An exposed tryptophan, lying beside two phenylalanines and flanked by a cluster of arginines and a glycine-containing loop, marked the site on this target, holo-[acyl-carrier-protein] synthase from Gammaproteobacteria. The binder was a helical miniprotein of 63 residues. All structures and effects on binding described here were predicted by computer, and none was measured at the bench.

Target sequence: MILGIGTDLAVIERVAQAVERRGERFARRILTDYELERFRTHPQPVSYLAKRFAAKEAAAKAIGTGIGKISWQDLEIRSAESGAPQLVLLGAAAERYQNYPQLVCHLSISDDGGLAQAFVVLEARG

Starting binder: SPSPYLENPLDPEVMIEADGALDERDPDEDPRAVIDRIVAEFAAEFGDRFDADYWRSYLYSQL

Computed backbone of the complex, before any changes:
């Protein structure tokens, strides 16, 4: 059963300008500690950040709350062994789905032409 | 998004800075006062490139 769907686009240059003006604090407000550690050593840190921003906005739309009642730190993008991005719900986001024993978060991320796009589907199985 | 959108080159910067300030606020502080301060700071920094009425309204709606 599909519980929700969300998509978002981020303009990578706007993320670059925000990092330039605000420093690492800007990234820290979006990223979990796990993600921030990877951001600091990433060969393309602005693209990494823009993808996580778009993915978390898309996830918040799929949840139906937007960011606010759930925070940026309640959502974490990890990598599967295949290299595919994995959306993990934490804290308040996870609690919203505690009655779904098999929640599946589908996430796709692309970047092209200076845009980062994310697409999220939340699915309840079994 | 395919929706009509007023171009604002400061998105996501305004949103993230406001969210951070709200998270860091004193529990007794009115969140609208935090938003007003952030909006005033961006208006001072960016002048006519910053749509204060749009951002105040949007940020209030997220409370």
């Amino acid at each position: 059963m599909i519980l929700g769907i969300g998509t978002d686009l981020a303009v990578i240059e706007r993320v670059a300008q925000a990092v330039e003006r605000r420093g690492e604090r800007f990234a820290r407000r979006i990223l979990t500690d796990y993600e921030l550690e990877r951001f600091r050593t990433h060969p393309q840190p602005v693209s990494y950040l823009a993808k996580r921003f778009a993915a978390k906005e898309a996830a918040a739309k799929a949840i139906g709350t937007g960011i606010g009642k759930i925070s940026w730190q309640d959502l974490e993008i990890r990598s599967a062994e295949s290299g595919a991005p994995q959306l993990v719900l934490l804290g308040a986001a996870a609690e919203r789905y505690q009655n779904y024993p098999q929640l599946v978060c589908h996430l796709s991320i692309s970047d092209d032409g200076g845009l980062a796009q994310a697409f999220v589907v939340l699915e309840a199985r079994g | 998004s395919p929706s009509p959108y007023l171009e604002n080159p400061l998105d996501p910067e305004v949103m993230i800075e406001a969210d951070g300030a709200l998270d860091e606020r004193d529990p007794d502080e009115d969140p609208r006062a935090v938003i007003d301060r952030i909006v005033a700071e961006f208006a001072a920094e960016f002048g006519d490139r910053f749509d204060a009425d749009y951002w105040r309204s949007y940020l209030y709606s997220q409370l």

The starting binder laid its first helix across the site. Its I16 sat among target F26, R29, I30, F53 and W72, its P12 and M15 rested on target F53, and its E13 and E17 paired with the arginines. Each mutant was made from, and compared with, the parent sequence, meaning the best design up to that point.

The first mutant combined P9→A, D19→P and E45→S, and computed binding went down sharply. The binder could no longer be placed reliably on the target. Proline may have disrupted the first helix, and serine could not reproduce the salt bridge from E45 to target R22, but neither effect was isolated.

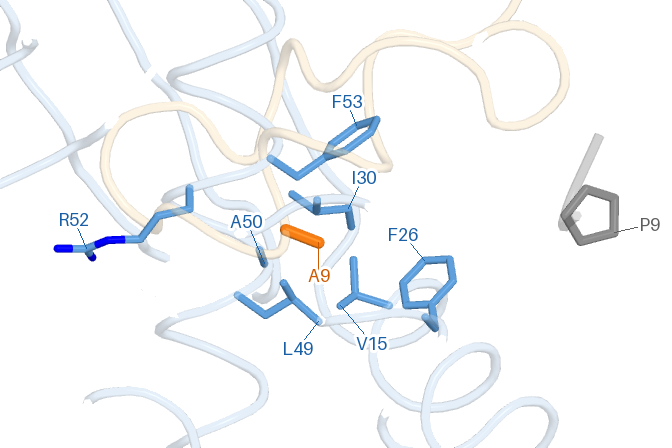
P9→A, overlaid on the earlier pose near target V15 and F53, with the old side chain gray, the new one orange and target residues blue. Throughout, dashed lines are the polar contacts of just the one model drawn; the discussion ignores those that don't recur across predictions.

Y5→E, in the binder's opening loop, was predicted to be neutral. The tyrosine had made no lasting contact, whereas the glutamate gained a backbone hydrogen bond with target R14. That brought no clear advantage, and the parent sequence stayed.

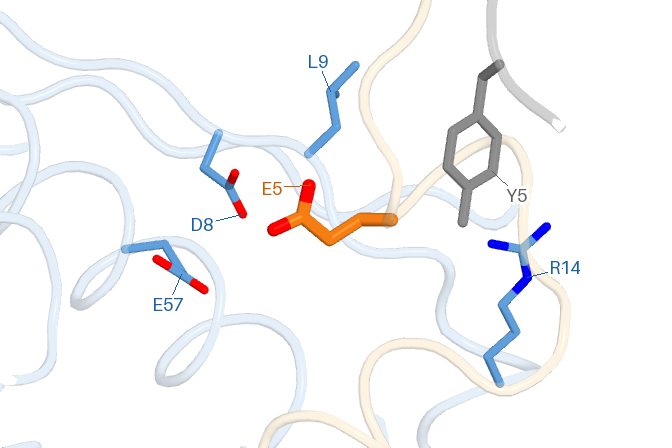
Y5→E near target D8 and R14, with the old binder overlaid on the new pose.

With Y5→E, I16→V and D19→R together, the modelled interface improved. Valine kept the isoleucine's neighbors in the hydrophobic pocket, and arginine lay against target I67, which the aspartate had only grazed. Binder E5 again bonded to target R14, while M15 left target F53. Since Y5→E alone had been neutral, the gain probably involved one or both helix changes. All three were carried forward.

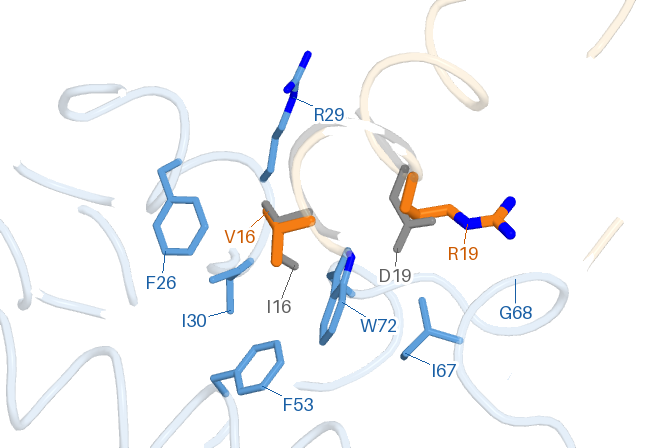
I16→V and D19→R among target F26, I30, F53, I67 and W72.

F42→W, in the second helix, scored below the parent sequence. Phenylalanine had rested against target R22, but tryptophan hardly reached it, perhaps because the larger ring fitted poorly there. A new contact between binder R19 and target G68 did not compensate.

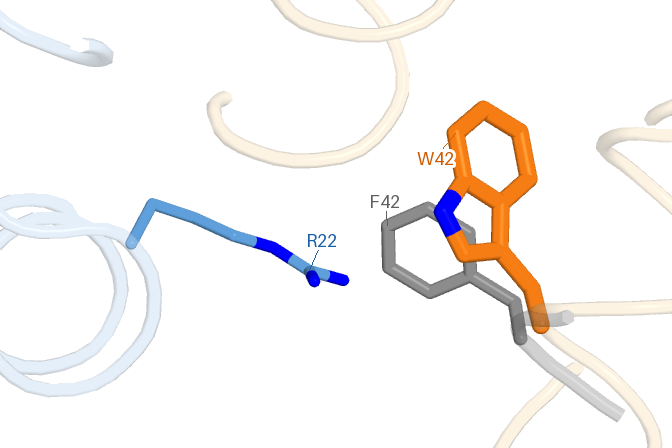
F42→W beside target R22.

F46→D, a turn further along, was predicted to be deleterious. Aromatic packing against target R21 gave way to salt bridges from binder D46 and E45, while E5 and N8 lost their backbone hydrogen bonds with target R14. The added charge pairing apparently counted for less than what it displaced.

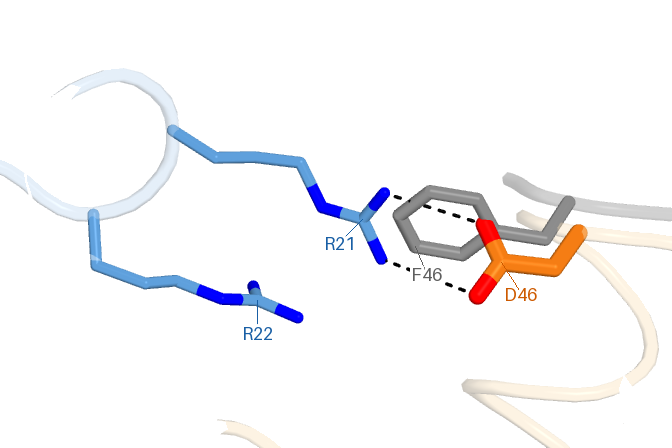
F46→D beside target R21 and R22.

E17→D, in the first helix, sent computed binding far down. Glutamate had leaned on target R22 and bridged to R25 and R29, whereas aspartate bridged to R22 and R29. The charge was identical, so the shorter reach was the likely cause, although the contacts hardly explained so large a loss.

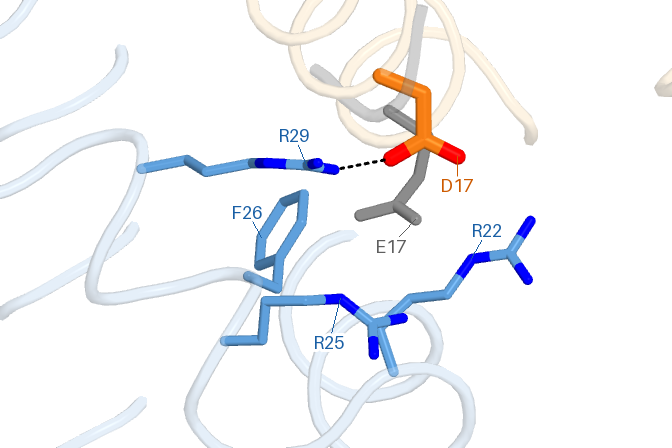
E17→D among target R22, R25 and R29.

D23→T, late in the first helix, was predicted to be beneficial. Aspartate had found no steady partner, but threonine settled against the target loop from G68 to S71, and binder M15 regained target F53. A small, uncharged side chain was probably easier to bury there than a carboxylate. The change joined the parent sequence.

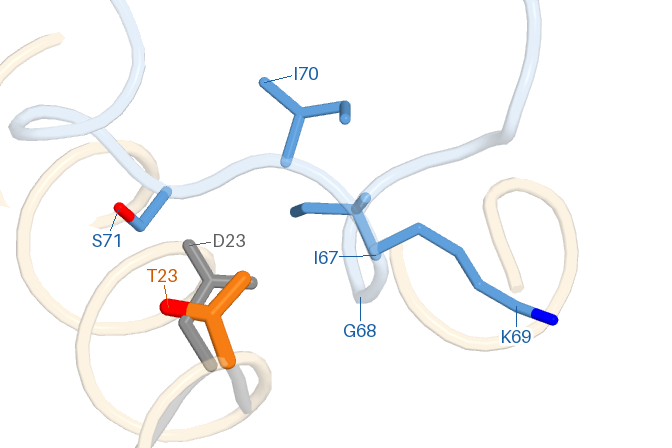
D23→T beside target G68 to S71, with the old binder overlaid on the new pose.

With D11→Y, at the other end of that helix, computed binding went up. Where aspartate had made no stable contact, tyrosine lay on target F53 and hydrogen-bonded to E57. Its ring and hydroxyl seemed well matched to this boundary between nonpolar and charged surface, and it was kept.

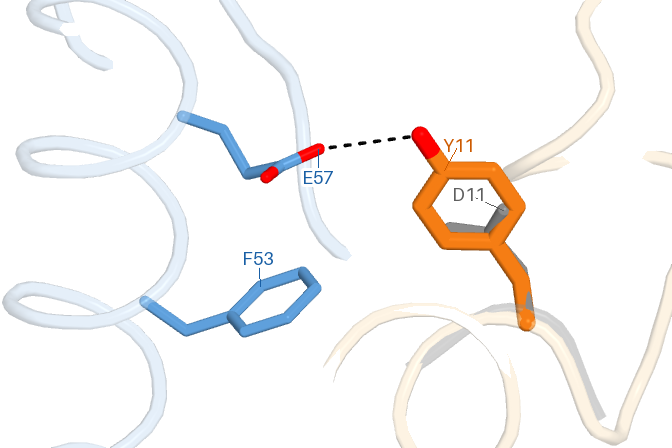
D11→Y beside target F53 and E57.

V16→Q scored far below the parent sequence. Valine had occupied the hydrophobic pocket and made a backbone hydrogen bond with target W72, but with glutamine no dependable binding arrangement emerged. Burying a polar amide among those rings was presumably too costly.

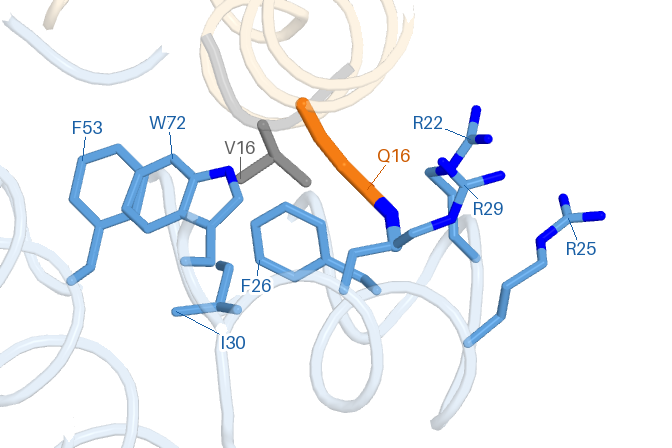
V16→Q among target F26, I30, F53 and W72.

When M15→A, F42→W and L59→I were combined, the modelled interface deteriorated badly. Alanine gave up the methionine's contact with target F53, position 59 in the third helix lost its faint touch on target I67, and binder V16 lost its bond to W72. Position 42 only skimmed target R22 either way. F42→W had already been unfavorable alone, so the blame could not rest solely on M15→A.

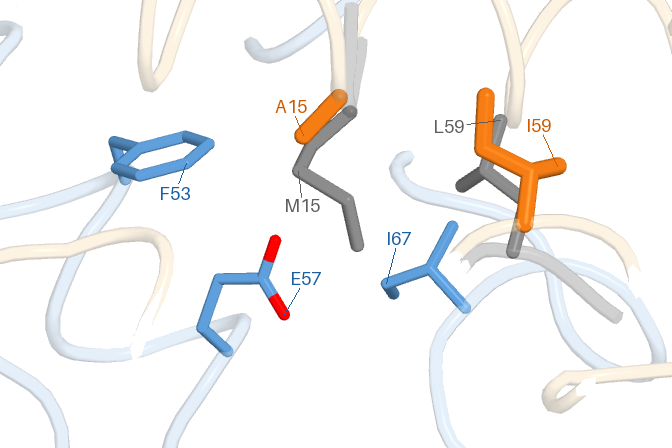
M15→A and L59→I near target F53, E57 and I67.

The mutant carrying L22→F, F42→L and Q62→R was predicted to be deleterious. Binder F22 extended its packing from target I67 to G68, and L42 stayed marginal. In the third helix, R62 kept the backbone pairing with target I67 and bridged to E57, but it also approached the positive K61. Binder Y11 meanwhile switched its hydrogen bond from target E57 to D8. Charge repulsion or competition for E57 may have contributed.

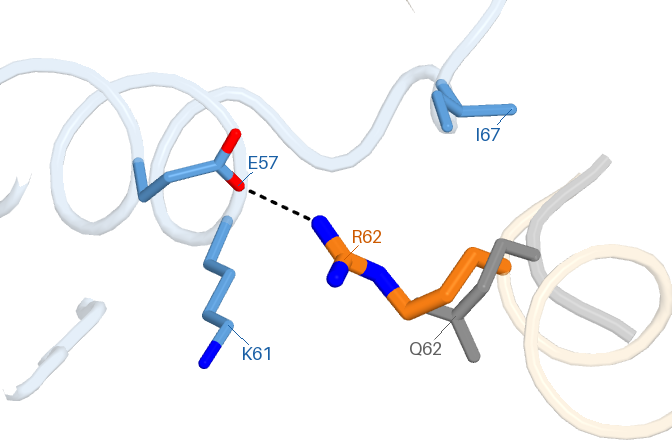
Q62→R near target E57, K61 and I67.

R49→E, in the loop after the second helix, left computed binding essentially unchanged. It removed a positive charge near target R21, but the glutamate found no partner. That repulsion was probably unimportant, and the change was not retained.

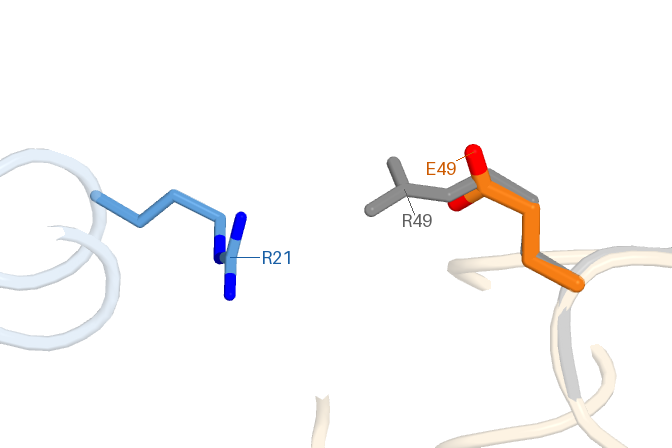
R49→E near target R21.

Together, L6→F, E7→D and L22→I scored below the parent sequence. Binder F6 reached target V11 as well as L9, I22 added target G68, and D7 remained at the fringe of target R14. Binder R19 gained hydrogen bonds to the target loop, but T23 withdrew from its K69 and I70, and M15 from F53. Those losses may have outweighed the gains, though no single change could be held responsible.

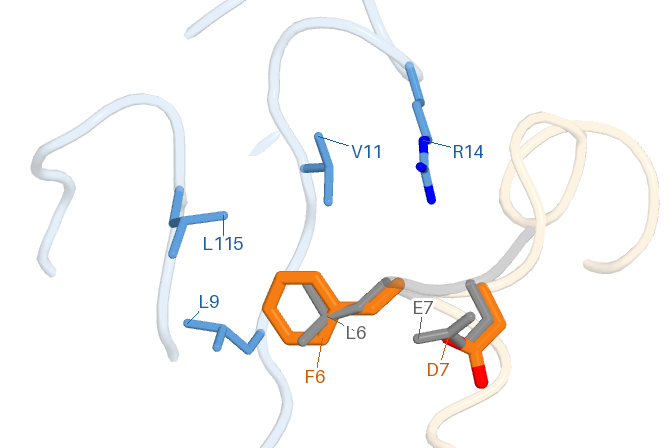
L6→F and E7→D near target L9, V11 and R14.

With E7→Y, M15→N and F46→E, computed binding fell steeply. The tyrosine made no steady contact, asparagine exchanged packing on target F53 for a hydrogen bond to E57, and glutamate lost the phenylalanine's hold on target R21. This echoed F46→D in suggesting that an acid was a poor substitute for that ring, although the effects were mixed here.

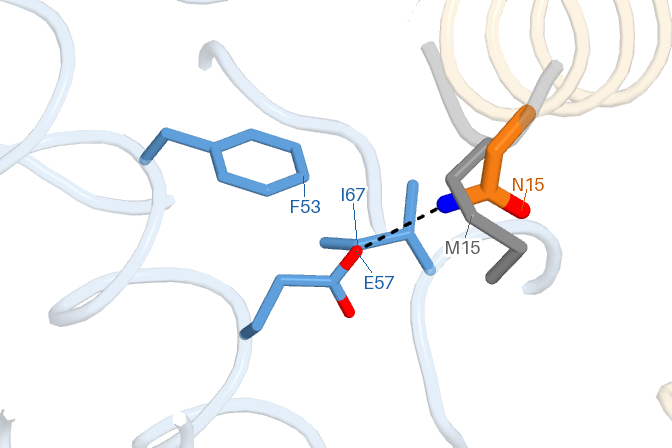
M15→N near target F53, E57 and I67.

R19→V was predicted to be neutral. Arginine had by now formed a salt bridge with target E57 and lay against I67, S71 and W72. Valine kept only I67 and W72, which suggested that nonpolar contact sufficed at this position. The parent sequence retained arginine.

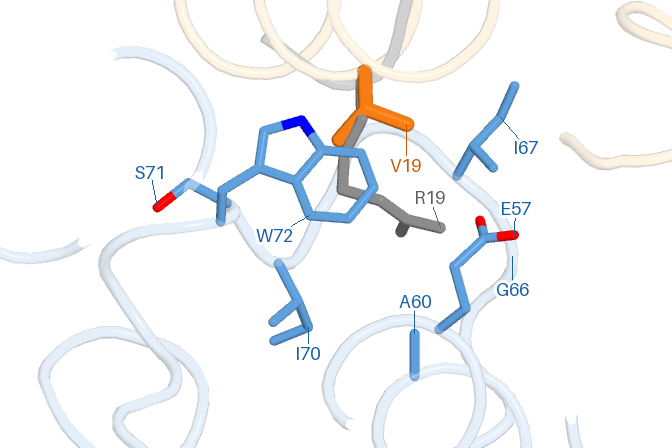
R19→V among target E57, I67, S71 and W72.

M15→R made the modelled interface deteriorate severely. Arginine left target F53 for a salt bridge with E57, while binder Y11 lost its hydrogen bond to that glutamate and V16 its bond to target W72. Other mutants had shed the M15 contact with F53 without a penalty, so the damage more likely came from placing a charge beside the pocket and unsettling its neighbors.

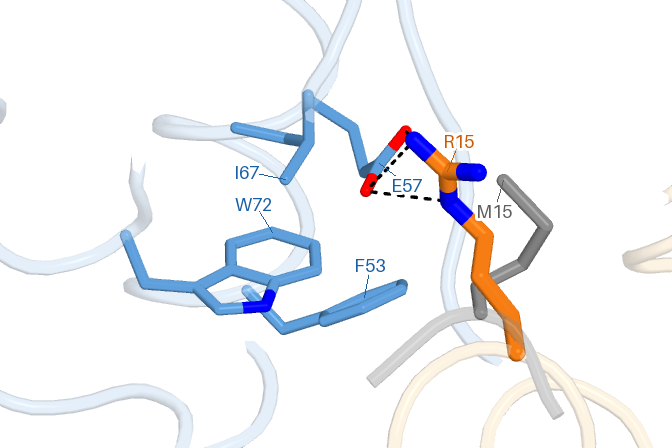
M15→R among target F53, E57 and W72.

The best design was therefore the one completed by D11→Y, which also carried Y5→E, I16→V, D19→R and D23→T. It scored far above the start, and its interface was predicted with confidence.

Final binder: SPSPELENPLYPEVMVEARGALTERDPDEDPRAVIDRIVAEFAAEFGDRFDADYWRSYLYSQL

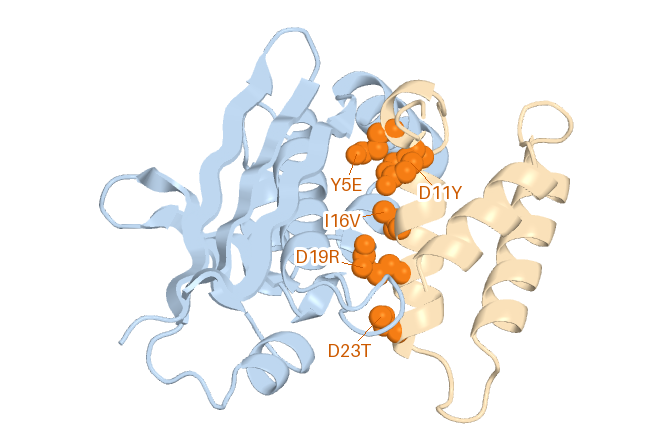
The final complex, with the target pale blue, the binder pale orange and side chains that differ from the start as orange spheres.

Overall, the predictions favored a binder whose first helix carried the interface. They favored valine or isoleucine at position 16, in the pocket formed by target F26, I30, F53 and W72, with methionine beside it at 15. Tyrosine at 11 suited target F53 and E57, threonine at 23 suited the target loop, and either arginine or valine served at 19 against target I67. Toward the target's arginines, the preferred side chains were glutamate at 17 and phenylalanine at 42 and 46. Binder P12, E13 and the backbone bonds with target R14 and I67 completed the modelled interface, though their individual worth was not established.

The things to avoid were polar or charged side chains at 15 and 16, a shortened acid at 17, tryptophan at 42, an acid at 46 and probably proline within the first helix. New salt bridges were not favored when they came at the expense of existing packing and hydrogen bonds.